Student: A tyrosine on a loop of the target, close to a tryptophan, catches my eye at this site. The target is an Activator of Hsp90 ATPase 1-like protein from Pseudomonadota, possibly a single domain, and the design is an 81-residue minibinder.

Target sequence: MEMKTSDSLVSILAPVSKVWKALTVPELVKQWQYGSDLLTTWEVGTPIVFRNEWNGQVLEQKGTVLEFLPESRLKYSLFFPRPDLQDIPEHYFFMTYVLTESDGSSSLLESPRIP

Starting binder: MSAELKKKLIEKMKQILILLFELDKFIDKYAKDEEEKKKYKEALDNIASEFQKSVFKLFLEGTEHHIAQIVDVVEKELLKQ

Co-folded model of the target and the binder:
């Protein structure tokens, strides 16, 4: 299976705890995830869902939490639903976030892998 | 592209995806036989595939934008202290 990636790396003048909250707290995630509601317990092996709703219509992107190391690293899979696309592992993308901290600033890597 | 414009475009693209699901169900309900169903499902598959290519191109370009929005959220949280 061939995967595509487009890594982004940024330095943020903030402690990793603040960056981690922005990545994991649903109210904060909603602000950068284009209004999506994040539904998850962050337990590895359990579901993660990004949900949008407009006038009673619902779109959900569903996947699994794969890694969750507080203030350091998280990874999840997601399936973007499409009517002709079967819900099988080969159609899931993966998102990885990696954080490191140096002298009160954070380095954030966003590393998507897309089928 | 401004952050607000990008957000509105993404929302509209997700709404188009919902309409593609509605078309899929419409074909199931109204196609008269399997030959007609196959014909229209193939057309829908082509539309959905091209839409996905455009959306993924926008998402890949938006990865840098994603990061910028995450930074904005972090900076707002810092100001609350």

Tutor: That is the target's Tyr34, near Trp32. The binder's first helix lies against Tyr34, Trp54 and the loop around Pro83, while its second reaches a hydrophobic patch that includes Trp32. Every structure and outcome we discuss is a computational prediction, with no measurement behind it.

Student: The first round is p.Phe21Trp/p.Ala48Ser. The binder's Phe21, in the first helix, rests on the target's Pro81, Arg82 and Pro83, and Ala48, in the second, meets Arg82. What happens?

Tutor: The pair is predicted to be tolerated, so the starting design remains the running best. Trp21 has no stable contact, Ser48 grazes Pro83, and the binder's Gln52 loses its hydrogen bond to Arg82. A new contact between the binder's His65 and the target's Tyr34 may partly compensate.

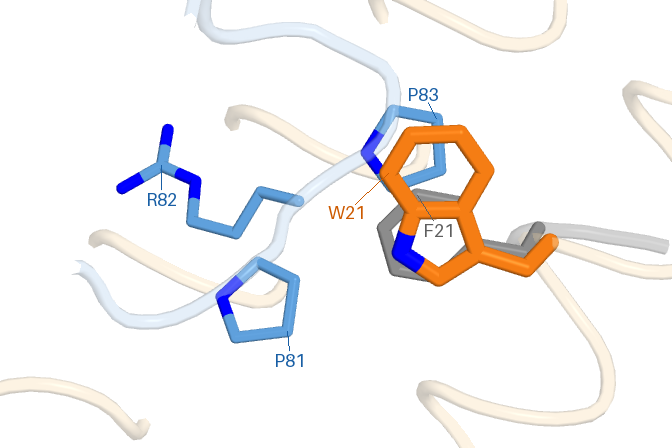
The mutation p.Phe21Trp, with the old side chain gray, the new one orange, and the target's Pro81, Arg82 and Pro83 blue. Here and below, any dashes link polar atoms that lie close in one sampled model; the text goes by what most predictions agree on, which may be fewer bonds.

Student: What about p.Leu60Ala? This second-helix leucine only brushes the target's Ile114.

Tutor: Predicted binding is about the same, and the mutation is left behind. Ala60 makes no lasting contact. In this pose the leucine probably offers little to lose.

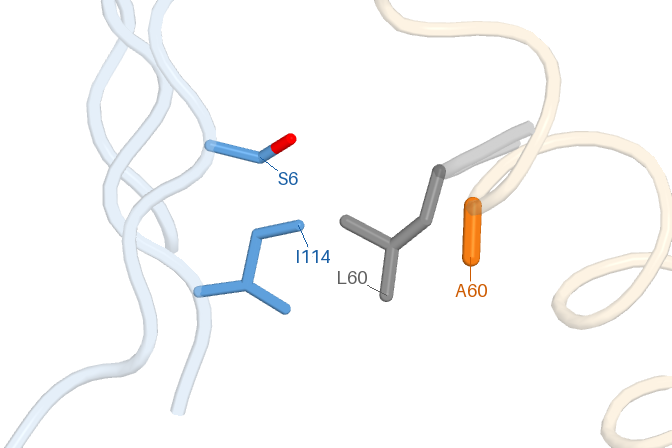
The mutation p.Leu60Ala beside the target's Ser6 and Ile114.

Student: And p.Lys7Ile, where the first-helix lysine leans on the target's Tyr34?

Tutor: It is predicted to be tolerated, leaving the running best unchanged. Ile7 also lies against Tyr34, which suggests that a branched hydrocarbon serves the ring about as well as lysine's carbon chain.

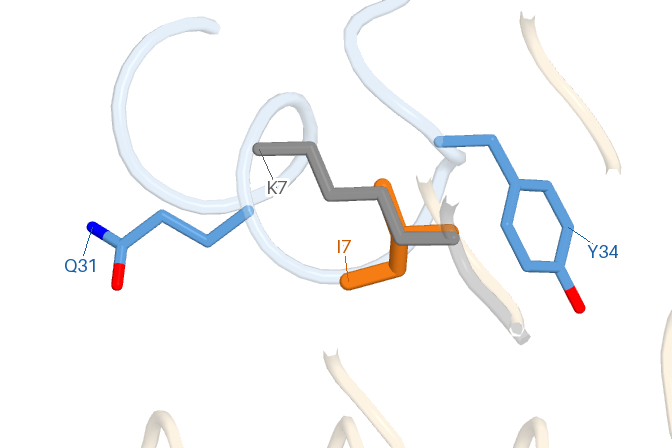
The mutation p.Lys7Ile with the target's Gln31 and Tyr34.

Student: Next is p.Lys7Glu/p.Phe56Lys. Lys7 touches the target's Tyr34, and Phe56, in the second helix, touches its Phe80.

Tutor: Together they are predicted to boost binding, and both are carried forward. Glu7 stays on Tyr34, while Lys56 has no settled partner at this stage. The binder's Glu11, Thr63 and Glu64 gain contacts with the target's Trp54, Phe80 and Phe93, respectively. The helices may be seating differently, but neither mutation can be credited alone.

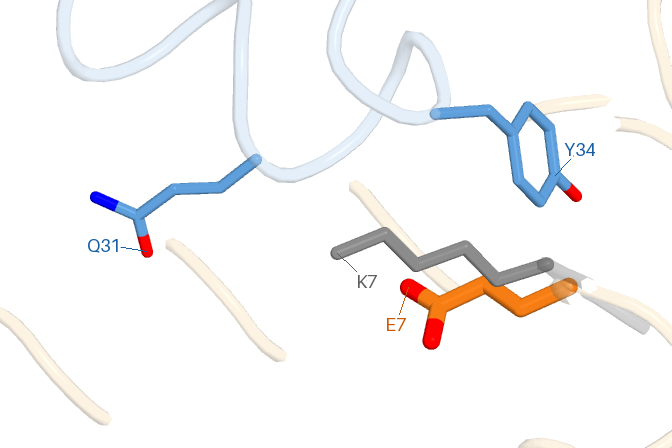
The mutation p.Lys7Glu with the target's Gln31 and Tyr34.

Student: How does p.Lys6Phe fare? Lys6, in the first helix, hardly reaches the target's Tyr34.

Tutor: This design is predicted to bind more tightly and becomes the running best. Phe6 settles against Tyr34, plausibly because one aromatic ring offers another a broad surface. Farther along, the binder's Leu17 and Asp24 regain contact with the target's Leu59 and Pro83, though some other contacts with that proline's loop go.

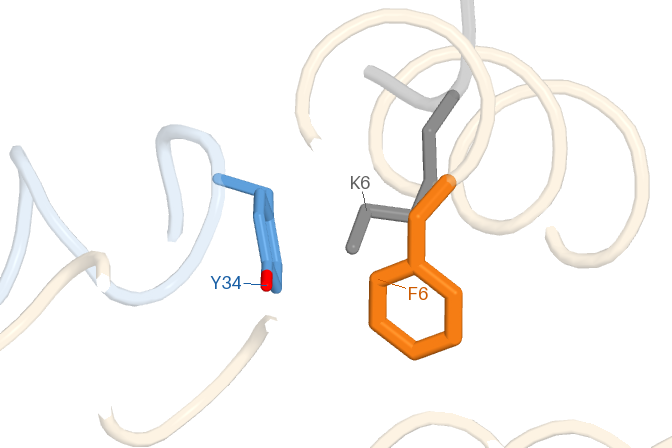
The mutation p.Lys6Phe next to the target's Tyr34.

Student: Then comes p.Gln15Lys, at a first-helix glutamine lying against the target's Trp54.

Tutor: The prediction is essentially unchanged, so Gln15 stays. Lys15 also rests on Trp54, and presumably either long side chain can lie along the ring.

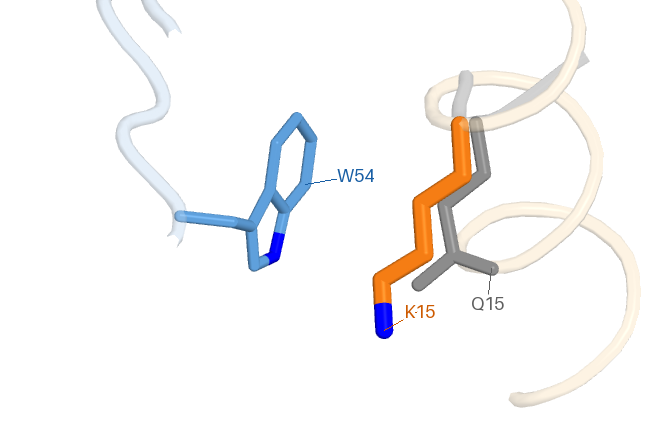
The mutation p.Gln15Lys next to the target's Trp54.

Student: What does p.Val74Tyr do? Val74, in the second helix, nestles against the target's Ile12 and Val19.

Tutor: It is predicted to be severely damaging and is dropped. Tyr74 meets the target's Ala14 and Lys18 instead. The binder's Thr63 loses its hydrogen bonds to Ser6 and Ser8, and its Ile70 leaves Tyr97. The ring is probably too large for the valine's hydrophobic niche and disturbs the helix's fit.

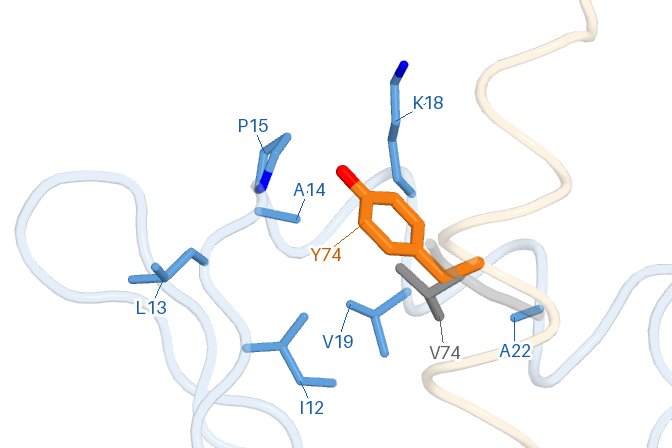
The mutation p.Val74Tyr among the target's Ile12, Ala14, Lys18 and Val19.

Student: And p.Glu22Asp? This first-helix glutamate forms a hydrogen bond with the target's Gln57.

Tutor: The swap is predicted to be neutral, and Glu22 is retained. Asp22 makes the same bond, so the shorter acid apparently reaches far enough.

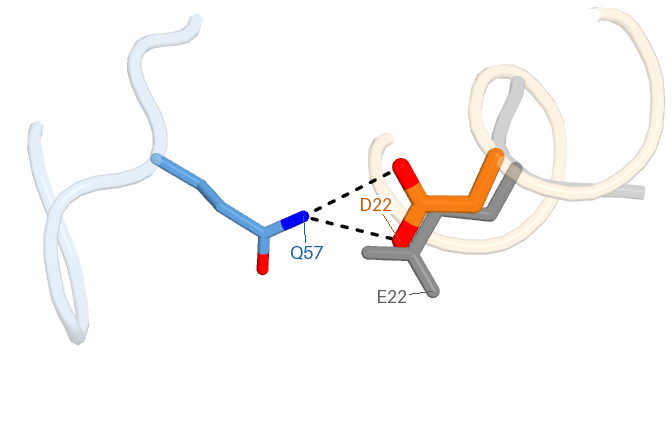
The mutation p.Glu22Asp facing the target's Gln57.

Student: Now p.Ile67Tyr. In the second helix, Ile67 sits on the target's strand residues Ser8, Val10 and Leu108.

Tutor: That variant is predicted to bind more weakly, so isoleucine stays. Tyr67 forms hydrogen bonds with the target's Ser8 and Glu110 but gives up Leu108, and the binder's Leu60 loses contact with Lys4 and Thr5. The new polar bonds seem not to repay the disturbed packing.

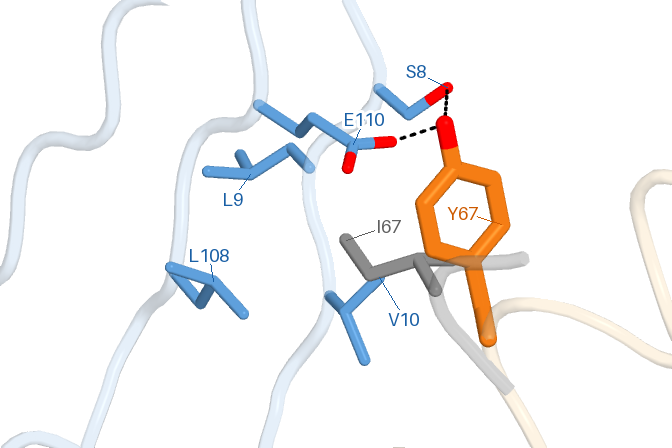
The mutation p.Ile67Tyr with the target's Ser8, Val10, Leu108 and Glu110.

Student: What of p.Phe21Leu, at the ring that covers the target's Pro81, Arg82 and Pro83?

Tutor: It is predicted to diminish binding and is set aside. Leu21 touches the same residues, but the binder's Ala48 and Gln52 lose interactions with Arg82. Since tryptophan is tolerated here alongside p.Ala48Ser, a large aromatic side chain may be preferred, although the contacts do not explain the difference well.

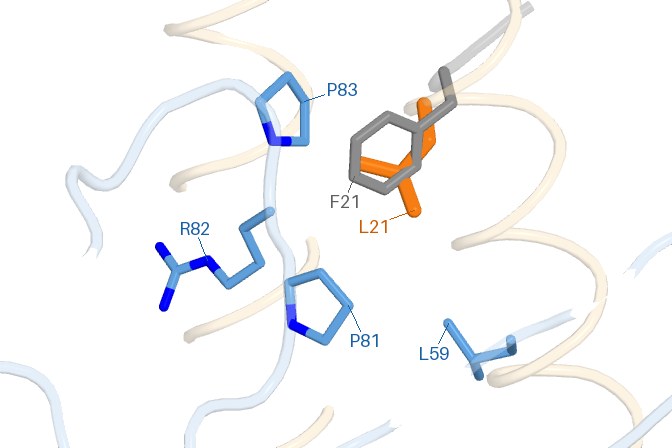
The mutation p.Phe21Leu with the target's Leu59, Pro81, Arg82 and Pro83.

Student: The next round is p.Glu77Ile. Glu77, late in the second helix, touches the target's Leu28.

Tutor: Weaker binding is predicted, and the running best stands. Ile77 still meets Leu28, while the binder's Leu78 loses the target's Lys18. Glutamate's charge might suit the neighbourhood of that lysine, but no salt bridge appears to support the idea.

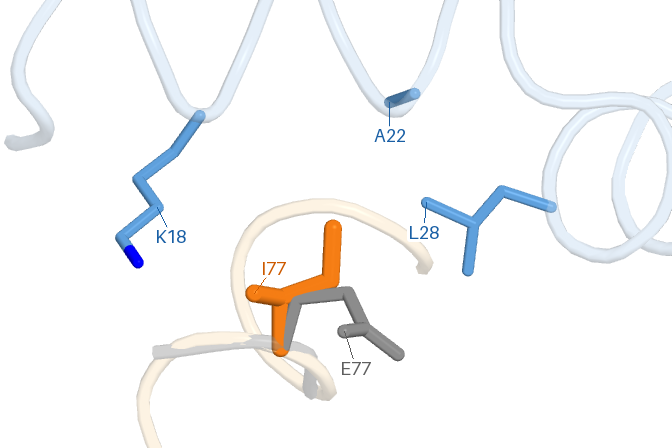
The mutation p.Glu77Ile near the target's Lys18, Ala22 and Leu28.

Student: How about p.Leu60Gln? In the running best, Leu60 contacts the target's Lys4, Thr5, Ser6 and Ile114, and its backbone forms a hydrogen bond with Ser6.

Tutor: This is predicted to diminish binding sharply, so it is discarded. Gln60 holds no stable contact, the binder's Lys56 leaves Ile114, and its Thr63 loses a hydrogen bond to the target's Ser8. Alanine is tolerated in the starting design, where leucine is scarcely engaged. Here the leucine seems to have become a hydrophobic anchor between the ends of the target chain, a role that suits a polar amide poorly.

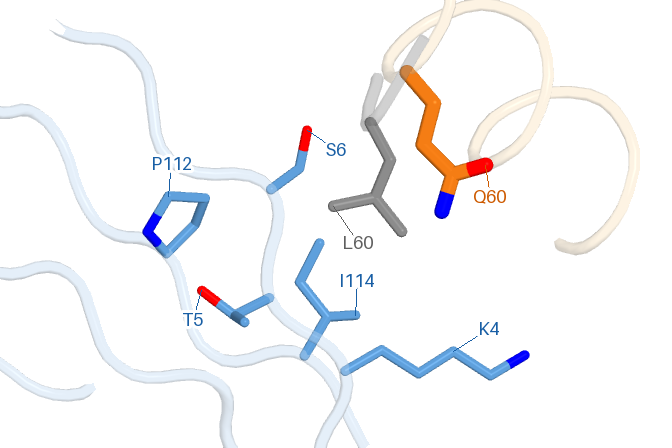
The mutation p.Leu60Gln among the target's Lys4, Thr5, Ser6 and Ile114.

Student: Then p.Lys14Tyr/p.Ile70Ser. Lys14, in the first helix, forms hydrogen bonds with the target's Ser36 and Asn52 and lies on Trp54 and Leu59. Ile70, in the second, sits among the target's Leu23, Trp32, Tyr97 and Leu108.

Tutor: The pair is predicted to be severely damaging, and neither is kept. The binder cannot be placed reliably, so there are no new contacts to interpret. Serine may leave a hydrophobic pocket unfilled, or tyrosine may crowd its surroundings. This round cannot separate the two.

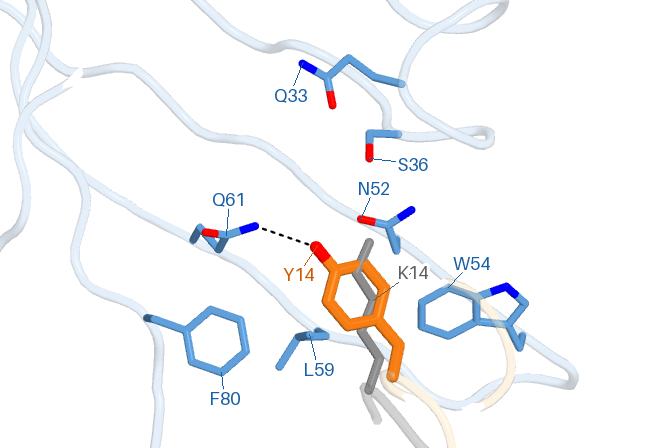
The mutation p.Lys14Tyr with the target's Ser36, Asn52, Trp54 and Leu59.

Student: What happens with p.Ile10Met, at another first-helix residue touching the target's Tyr34?

Tutor: It is predicted to be advantageous and joins the running best. Met10 keeps that contact, and the binder's Glu11 and Lys14 now reach Tyr34 too. Lys14 also gains a hydrogen bond to the target's Gln61. Flexible, unbranched methionine may let the helix settle more closely around the ring.

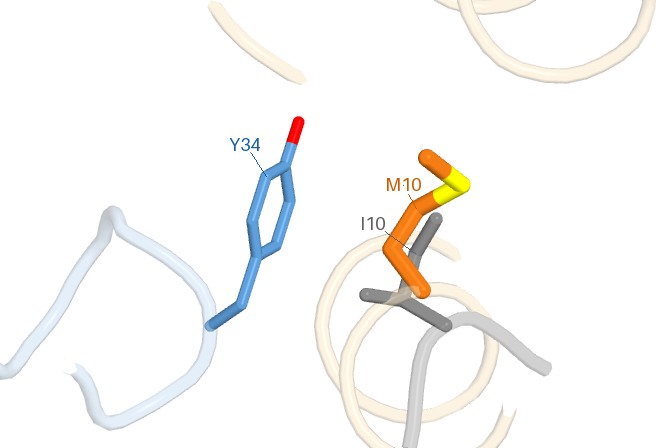
The mutation p.Ile10Met against the target's Tyr34.

Student: And p.Lys14Ile? Lys14 now touches the target's Tyr34, Trp54 and Leu59, with hydrogen bonds to Ser36, Asn52 and Gln61.

Tutor: Tighter binding is predicted, making this the running best. Ile14 gives up those bonds and rests on Tyr34 and Asn52. The target's Trp54 loses the binder's Glu11 but gains a hydrogen bond from Gln15 and contact with Leu19, while the binder's Phe21 reaches Leu59. Perhaps lysine's bonds barely repay the cost of partly burying its charge, which isoleucine avoids. Isoleucine is also more compact than tyrosine, whose own effect remains unknown.

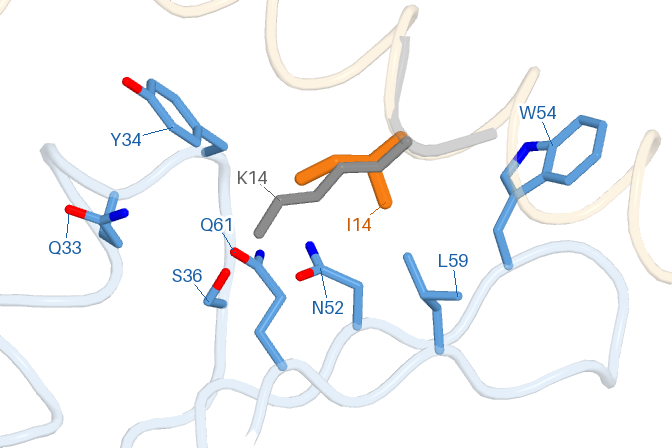
The mutation p.Lys14Ile among the target's Tyr34, Ser36, Asn52, Trp54 and Gln61.

Student: Next, p.His66Gln. This second-helix histidine lies against the target's Trp32, Tyr34 and Glu110, with hydrogen bonds to Gln33, Tyr34 and Glu110.

Tutor: It is predicted to be tolerated, with no gain, so His66 remains. Gln66 still touches Trp32 and Glu110 and bonds to Tyr34. Its amide seems to cover enough of histidine's role.

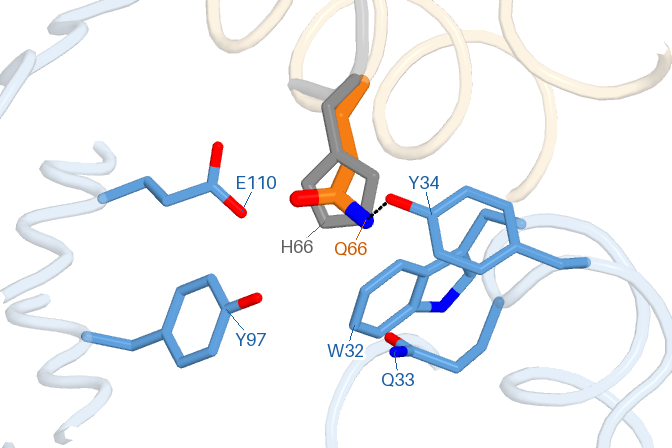
The mutation p.His66Gln with the target's Trp32, Gln33, Tyr34 and Glu110.

Student: What about p.Glu7His? Glu7 now rests on the target's Trp32 and Tyr34 and forms a hydrogen bond with the backbone of Tyr34.

Tutor: Predicted binding holds level, and Glu7 stays. His7 touches both rings without the backbone bond, suggesting that neither that bond nor the negative charge is essential.

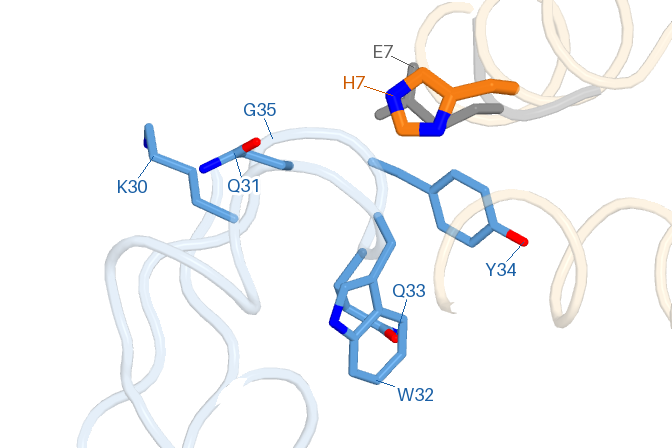
The mutation p.Glu7His beside the target's Trp32 and Tyr34.

Student: Which design comes out best overall?

Tutor: The one carrying p.Lys6Phe/p.Lys7Glu/p.Ile10Met/p.Lys14Ile/p.Phe56Lys. It is predicted to bind far more tightly than the start, with a confidently modelled interface. Its Lys56 now touches the target's Ile114 and bonds to the backbone of Pro115, whereas its Phe6 no longer shows a steady contact, so a residue's role can shift as others change.

Final binder: MSAELFEKLMEKMIQILILLFELDKFIDKYAKDEEEKKKYKEALDNIASEFQKSVKKLFLEGTEHHIAQIVDVVEKELLKQ

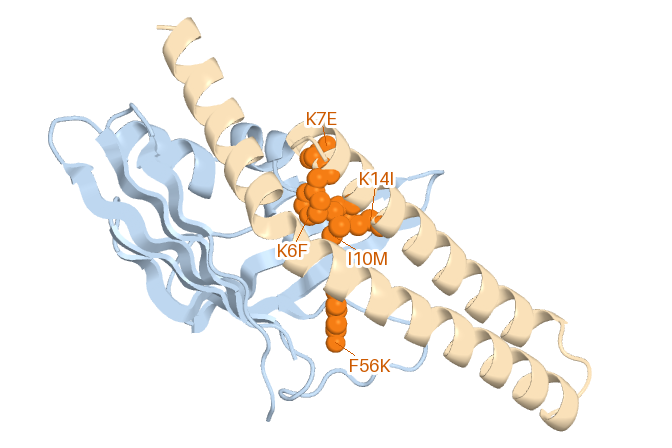
The whole final complex, with the target pale blue, the binder pale orange, and side chains that differ from the start as orange spheres.

Student: So what does this target want from a binder?

Tutor: On the first helix, the predictions favor nonpolar side chains around the target's Tyr34: methionine at 10, isoleucine at 14 and, at least when introduced, phenylalanine at 6. They also favor phenylalanine over leucine at 21, against the Pro81 to Pro83 loop. Binder positions 7, 15, 22 and 66 accept the alternatives tried, which keep some or all of their partners.

On the second helix, they favor aliphatic side chains that fit their spaces: Leu60 between the target's chain ends, Ile67 on its strands, Val74 against its Ile12 and Val19, and probably Ile70 beside its Trp32. They argue against tyrosine at 67 or 74, glutamine at an engaged position 60, isoleucine in place of Glu77, and tyrosine at 14 combined with serine at 70. At both 14 and 67, the predictions favor well-fitted hydrophobic packing over extra hydrogen bonds.